Side-chain changes in a nanobody against muconolactone delta-isomerase

The target is muconolactone delta-isomerase from Actinomycetes: MREFLVQITTTVPEGTAQEEVDRRRADEAVRARELAATGNLARLWRPVGESRSIGVWRAADEAELREKVLGTLPLSPWMSFDVTALDPHPNDPGPAKG

The starting binder is a 119-residue nanobody: EVQLVESGGGVVQPGRSLRLSCAASGFTLSYGASSWVRQAPGKGLEWIGDIYPWGRTYYNPSLKSLVTISRDDSTNTLYLQMNSLRAEDTAIYYCAKRFFTSNGQETLWGKGTLVTVSS

In silico complex, binder last:
Amino acid sequence: MREFLVQITTTVPEGTAQEEVDRRRADEAVRARELAATGNLARLWRPVGESRSIGVWRAADEAELREKVLGTLPLSPWMSFDVTALDPHPNDPGPAKG
Amino acid sequence: EVQLVESGGGVVQPGRSLRLSCAASGFTLSYGASSWVRQAPGKGLEWIGDIYPWGRTYYNPSLKSLVTISRDDSTNTLYLQMNSLRAEDTAIYYCAKRFFTSNGQETLWGKGTLVTVSS
């Protein structure tokens, strides 16, 4: 699979019922764990002091990433995605092991 | 070419039930989320609900007890079951498929099917 740097901004529309927001957020956490288990979600962070996310995601290509991975997130109707495809860098130290 | 085509609308008496269909062609509904939305005369769009590939549904809380969304993957068809219809449910009903492209979210809309709840 190819790796992608993805920034996700979530904007909940004004007037959205809090029950719906809460349920989608709870389901989002479950869906993220499923996508981590399948290898589609590798890393996820928040910038300090911000609610958006930055992560490393994996899929065969950008179309698959958008439709079959990111688009399956329960919050996706309220999300925008900024996607950058990544190639290996010769100076990459490799995955952190601890 | 991609299309969504709604059917099953018409005139129905208050208190009755109705099932609408949305046939997709040129793409597979099982990718990403699909939605039902309605527009009553002189009103804005009102979201009814979404269905996701793994079958999870999300509903407008004000309509949750009256509607059920389902999908038949073998026929590539989305359904909206509506129960206990009232005059206020008179609207054009649309199905929609959201696509996530490099230009942001794009929505494919059906042409709509009119439901009139009238005695």
């Amino acid at each position: 699979m190819r790796e992608f740097l993805v920034q996700i901004t979530t904007t909940v529309p004004e007037g959205t019922a809090q029950e719906e927001v809460d349920r989608r957020r709870a389901d989002e956490a479950v869906r993220a764990r499923e996508l981590a288990a399948t290898g589609n979600l590798a890393r996820l962070w928040r910038p300090v002091g911000e609610s958006r996310s930055i992560g490393v995601w994996r899929a065969a290509d950008e179309a698959e990433l958008r439709e079959k991975v990111l688009g399956t997130l329960p919050l996706s109707p309220w999300m925008s995605f900024d996607v950058t495809a990544l190639d290996p860098h010769p100076n990459d130290p490799g995955p952190a092991k601890g | 070419e991609v299309q969504l085509v709604e059917s099953g609308g018409g005139v129905v008496q208050p208190g009755r039930s109705l099932r609408l269909s949305c046939a997709a062609s040129g793409f597979t509904l099982s990718y990403g989320a699909s939605s039902w939305v309605r527009q009553a005369p002189g009103k804005g769009l009102e979201w009814i609900g979404d269905i996701y590939p793994w079958g999870r549904t999300y509903y407008n809380p004000s309509l949750k007890s009256l509607v059920t969304i389902s999908r038949d993957d073998s026929t590539n068809t989305l359904y909206l079951q509506m129960n206990s219809l009232r005059a206020e449910d008179t609207a054009i009903y649309y199905c929609a498929k959201r696509f996530f492209t490099s230009n942001g979210q794009e929505t494919l809309w059906g042409k709509g099917t009119l439901v009139t709840v009238s005695s």

The target site includes charged helical residues (R23, R24, D27, R31 and R66 to K68), a loop from L73 to P77, and a strand from M79 to F81. Numbering is sequential along each chain and follows no antibody scheme. All structures and outcomes here are computed, not measured. Each trial alters the best design so far, called the reference.

Trial 1 makes F99→M + Q105→N in CDR3. F99 grazes target E67, and Q105 hydrogen-bonds to the target backbone at S76, P77 and M79. Which direction does predicted binding move?

Result: Nowhere; it stays about flat, and the reference stands. M99 also grazes E67, while the shorter N105 reaches only M79, at no apparent net cost.

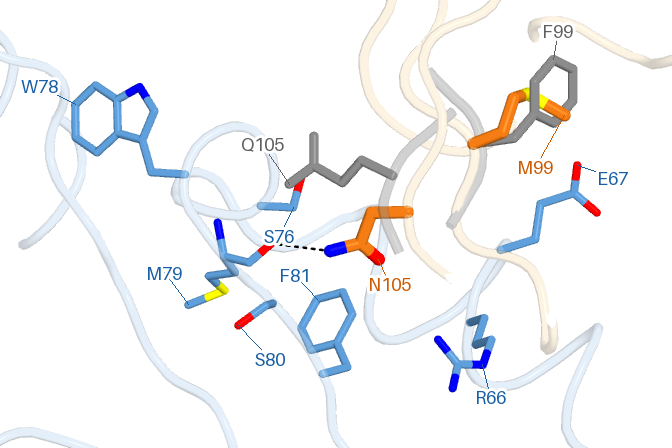
F99→M + Q105→N near target E67, S76 and M79, with old side chains gray, new ones orange and target residues blue. Dashes in these pictures mark polar contacts in a single prediction; the text follows the consensus of the predictions, so the two can differ.

Trial 2 makes R98→M + Q105→N in CDR3. R98 rests against target P77, part of the stretch that Q105 hydrogen-bonds to. What is the net effect?

Result: A net gain in predicted binding, and this becomes the reference. M98 still lies against P77, and N105 bonds to the target's M79 backbone. An uncharged, greasy side chain may suit the proline ring better, though neither change is tested alone.

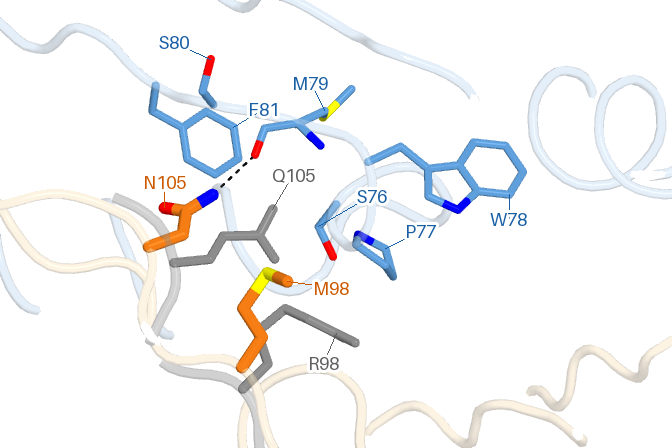
R98→M + Q105→N beside target S76 to F81.

Trial 3 makes F100→I in CDR3. F100 nestles against target G71, S76 and F81, and its backbone hydrogen-bonds to E67. What is the predicted effect on binding?

Result: Negative, and strongly so. The variant cannot be placed reliably on the target. A short, branched side chain probably cannot fill the space of the flat ring.

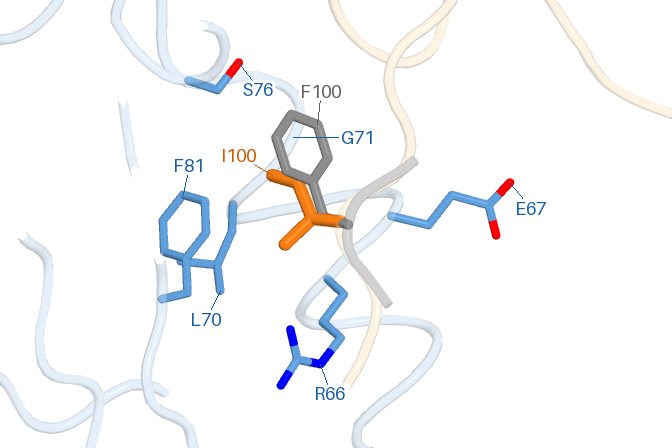
F100→I among target E67, G71, S76 and F81.

Trial 4 makes T28→S + N103→K, in CDR1 and CDR3. Neither original residue keeps a stable contact with the target. What is the verdict?

Result: Favorable: stronger predicted binding, and both changes join the reference. The new residues make no lasting contact either, so the contacts do not explain the gain.

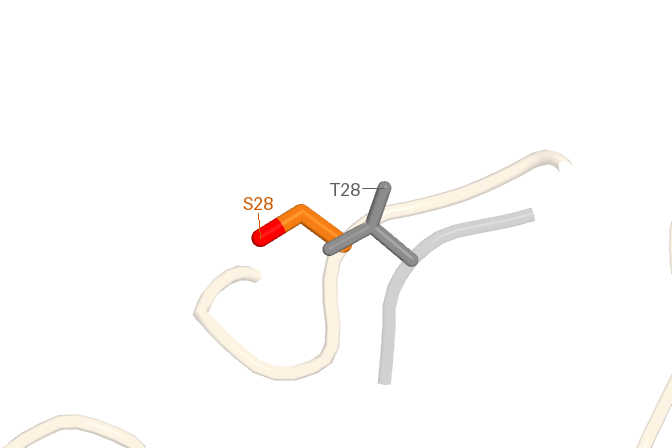
T28→S, with no target residue near enough to draw.

Trial 5 makes N105→V, at the CDR3 residue bonded to the backbone of target M79. What consequence does this have?

Result: Modelled binding becomes much weaker, and no dependable arrangement of the complex emerges. Valine's side chain cannot hydrogen-bond, which likely removes a tie to the target strand.

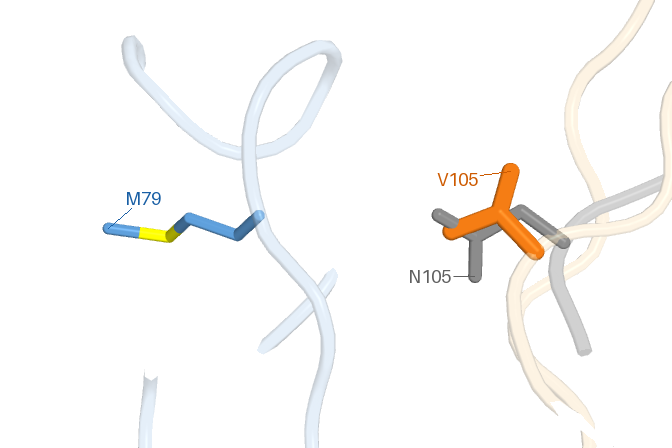
N105→V beside target M79.

Trial 6 makes R56→W in CDR2. R56 forms a salt bridge with target D27 but sits near the like-charged R23. Would you estimate that this strengthens, weakens or preserves binding?

Result: Roughly preserves it, by this prediction, so the reference keeps R56. W56 lies against target D27, R31 and P74, while binder W54 loses its contact with P74. New packing and less repulsion may offset the lost salt bridge.

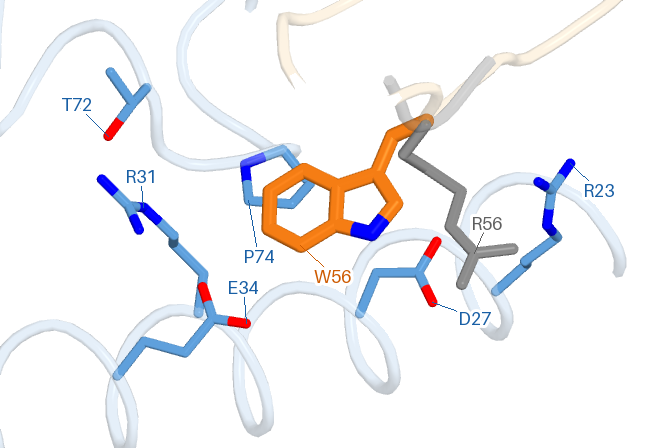
R56→W near target R23, D27, R31 and P74.

Trial 7 makes Y31→D in CDR1, where the tyrosine leans on target K68. Which direction does predicted binding move?

Result: Upward, and D31 enters the reference. It keeps the contact with K68 and adds a salt bridge. Pairing the lysine with an opposite charge is the likely benefit.

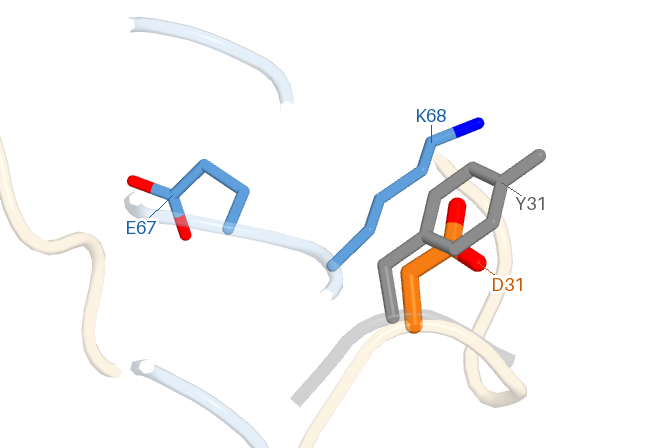
Y31→D beside target E67 and K68.

Trial 8 makes T57→F + Y58→E in CDR2. T57 only brushes target R23, whereas Y58 lies against R23, R24, D27 and P74 and hydrogen-bonds to D27. What is the net effect?

Result: A large net loss in predicted binding, with the binder's placement left uncertain. Losing the ring and putting an acid near target D27 could both hurt, but the bulky F57 may share the blame.

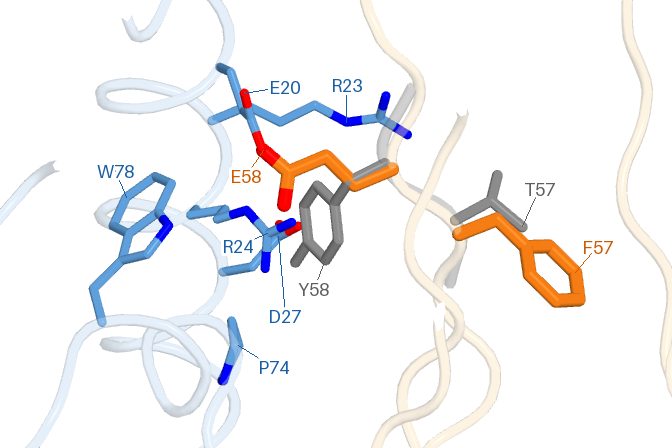
T57→F + Y58→E laid onto the earlier design's pose, near target R23, R24, D27 and P74.

Trial 9 makes G32→L + N105→F. G32, in CDR1, lightly touches target G71 and T72, and N105 bonds to the target's M79 backbone. What is the predicted effect on binding?

Result: Negative, by a wide margin, and no trustworthy complex is found. Leucine may crowd a tight spot, and phenylalanine cannot supply the hydrogen bond; the trial does not separate the two.

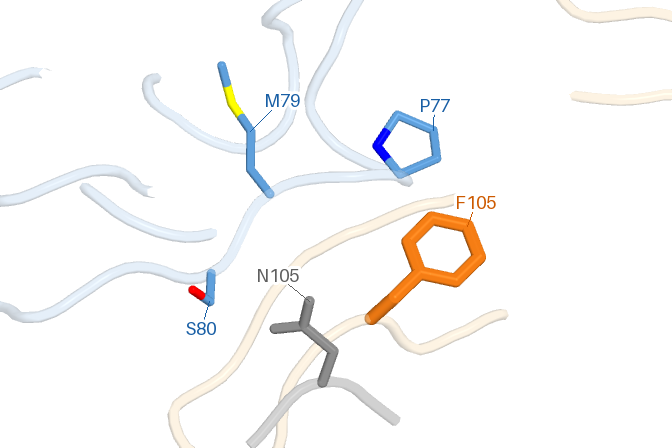
N105→F near target P77, M79 and S80.

Trial 10 makes Y58→W, exchanging the ring that lies among target R23, R24 and P74 and hydrogen-bonds to D27. What is the verdict?

Result: Unfavorable: far weaker predicted binding, with no clear docking position. Being aromatic is apparently not enough here, and tyrosine's size and hydroxyl probably matter.

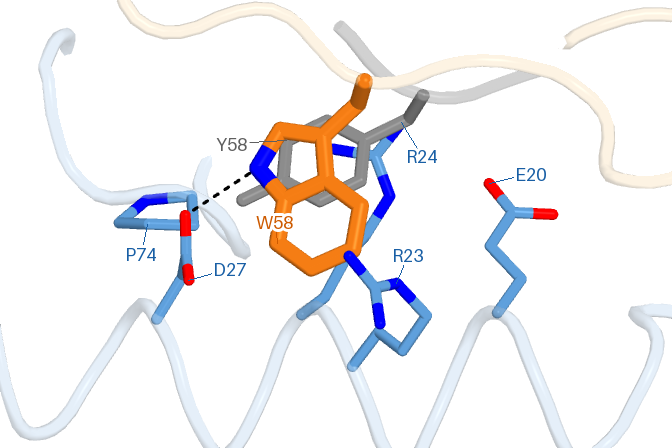
Y58→W among target R23, R24, D27 and P74.

Trial 11 makes R56→K + M98→R. R56 touches and pairs with target D27, close to R23, and M98 rests on target P77. What consequence follows?

Result: Predicted binding becomes weaker. K56 keeps the salt bridge and the nearby like charge but no longer packs against D27. R98 touches P77 and even hydrogen-bonds to its backbone. The loss fits a preference for methionine at 98, as trial 2 suggests, though K56 may contribute.

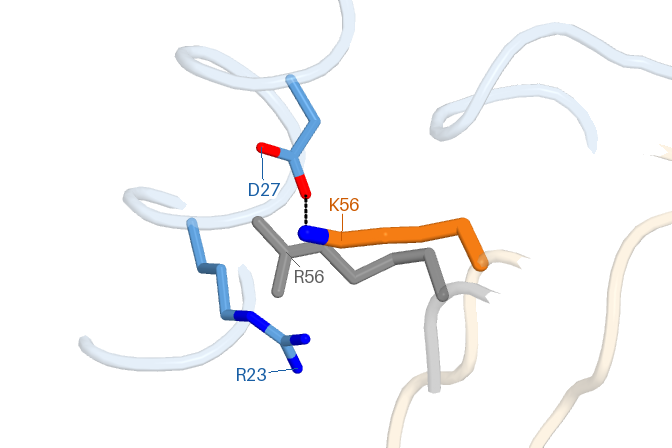
R56→K beside target R23 and D27.

Trial 12 makes Y52→L + W54→L in CDR2. Y52 lies along target T72 to P74 and hydrogen-bonds to R24, S76 and the backbone of L73 and P74. W54 touches target R31, T72 and P74. Does the pair strengthen, weaken or preserve binding?

Result: Weakens it, by this prediction. L52 keeps only P74 and L54 only R31. Binder P53 gains contact with target G71 and T72, but F99 and F100 lose contacts around target R66 and E67. The leucines probably cannot replace the broad rings and the tyrosine's hydrogen bonds.

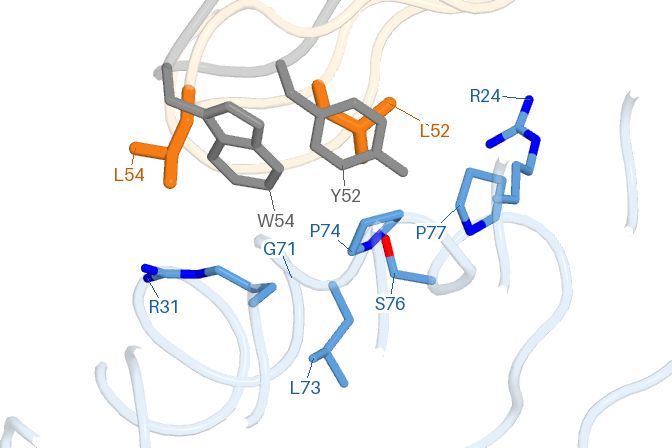
Y52→L + W54→L near target R24, R31, P74 and S76.

Trial 13 makes Y52→L + T57→L. Y52 links target R24 to the target loop, and T57 skims target R23. What is the net effect?

Result: A large net loss in computed binding. L52 again retains only target P74. The L57 backbone bonds to R23, but binder D31 stops packing against target K68. Losing Y52 is the common thread with trial 12, though the contacts do not clearly explain the steeper drop.

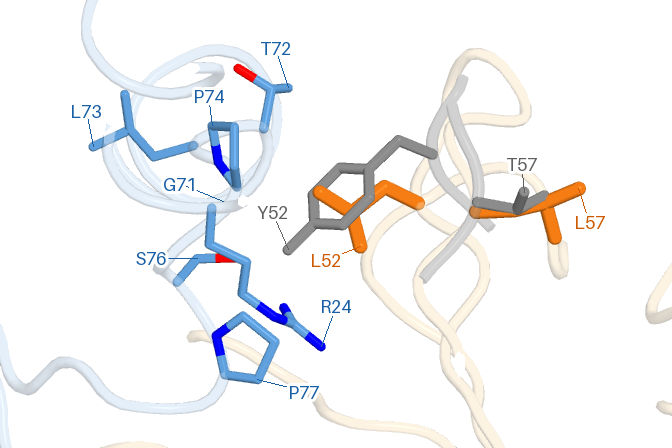
Y52→L + T57→L near target R24 and G71 to P77.

Trial 14 makes D31→E, lengthening the CDR1 acid paired with target K68. What is the predicted effect on binding?

Result: Neutral, so D31 stays. E31 makes the same contact and salt bridge, suggesting that charge matters more than length.

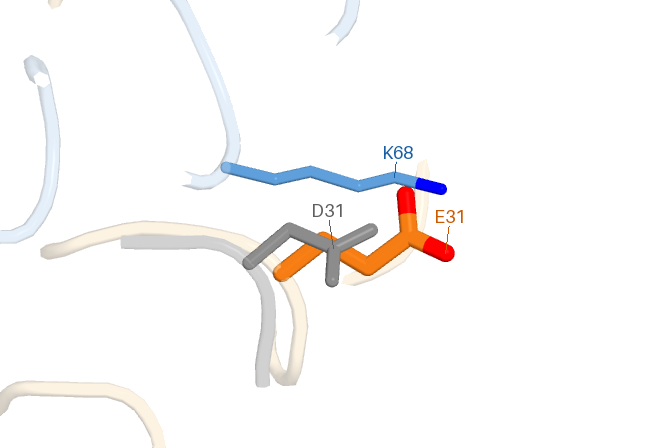
D31→E beside target K68.

Trial 15 makes F100→V. F100 sits against target G71, S76 and F81, its backbone bonded to R66 and E67. What is the verdict?

Result: Unfavorable: much weaker predicted binding. V100 touches R66 and F81 but loses G71, S76 and the backbone bonds. As with isoleucine, a small branched side chain seems a poor substitute for the ring.

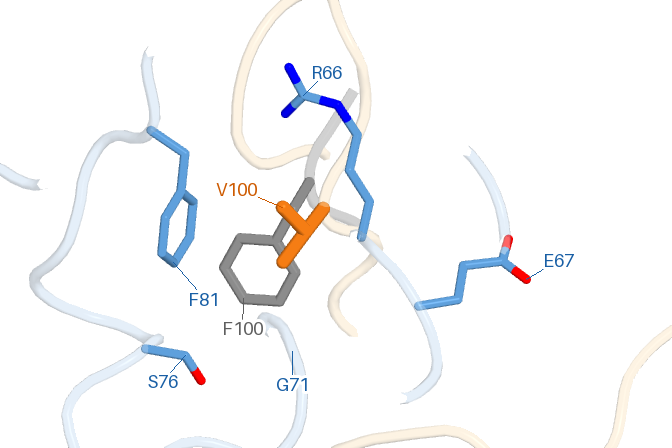
F100→V among target R66, E67, G71, S76 and F81.

Trial 16 makes F99→I + S102→R in CDR3. F99 now rests against target E67, and S102 just reaches target E62 and R66. What consequence does this have?

Result: Modelled binding becomes far weaker. R102 gains a salt bridge with E62, but I99 has no stable contact, and binder F100 loses its backbone bond to R66. Disturbing this loop may cost more than the new charge pair returns, and either change could be responsible.

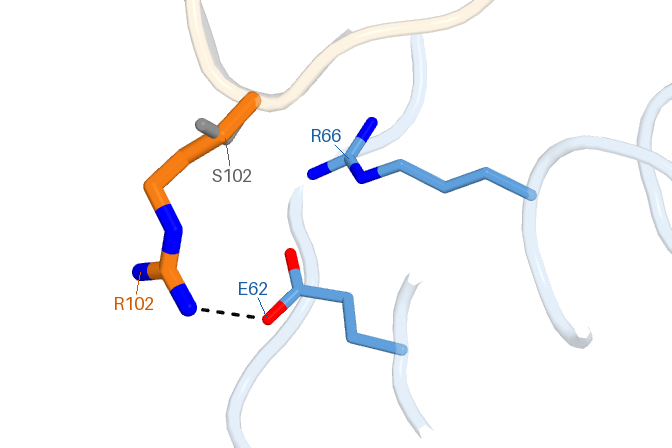
S102→R beside target E62 and R66.

Trial 17 makes Y52→D, at the tyrosine that hydrogen-bonds to target R24 and lies along T72 to P74. Would you expect this to strengthen, weaken or preserve binding?

Result: Weakens it greatly, by this prediction, and the binder has no convincing placement. Although an acid might pair with R24, aspartate probably lacks the reach and surface to hold the target loop.

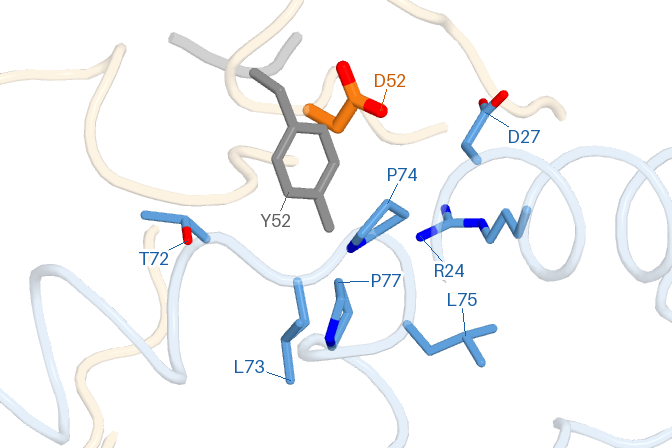
Y52→D near target R24, D27 and T72 to L75.

The best design carries T28→S + Y31→D + R98→M + N103→K + Q105→N. It ranks far above the start, and its interface is predicted with confidence. Its sequence is: EVQLVESGGGVVQPGRSLRLSCAASGFSLSDGASSWVRQAPGKGLEWIGDIYPWGRTYYNPSLKSLVTISRDDSTNTLYLQMNSLRAEDTAIYYCAKMFFTSKGNETLWGKGTLVTVSS

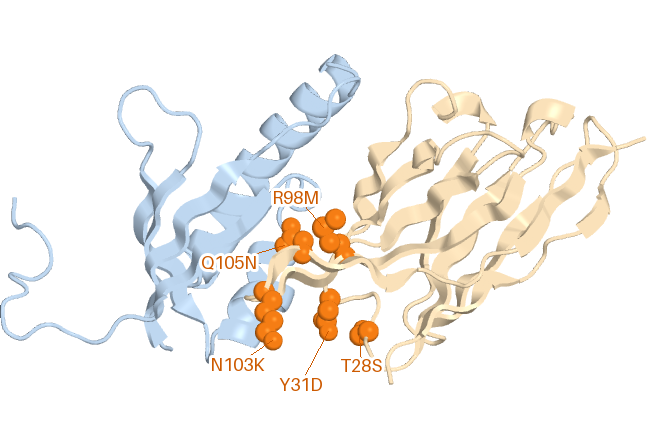
The whole final complex, with the target pale blue, the binder pale orange and side chains that differ from the start as orange spheres.

What, then, does this target want from a binder? The predictions favor particular aromatic residues at the heart of the interface: Y52 hydrogen-bonded to target R24 and the loop, Y58 against target R23, R24, D27 and P74, and F100 against target G71, S76 and F81. Around them they favor an acid at binder position 31 facing target K68, an amide at 105 for the target's M79 backbone, and probably methionine at 98 on target P77. Binder position 56 accepts arginine or tryptophan, and S28 with K103 helps for reasons the contacts do not show.

The predictions argue against shrinking the rings at binder positions 52 and 100, enlarging the one at 58, or making 105 hydrophobic. Keeping the binder's G32, W54, T57 and S102 is prudent, although each is changed only alongside another residue.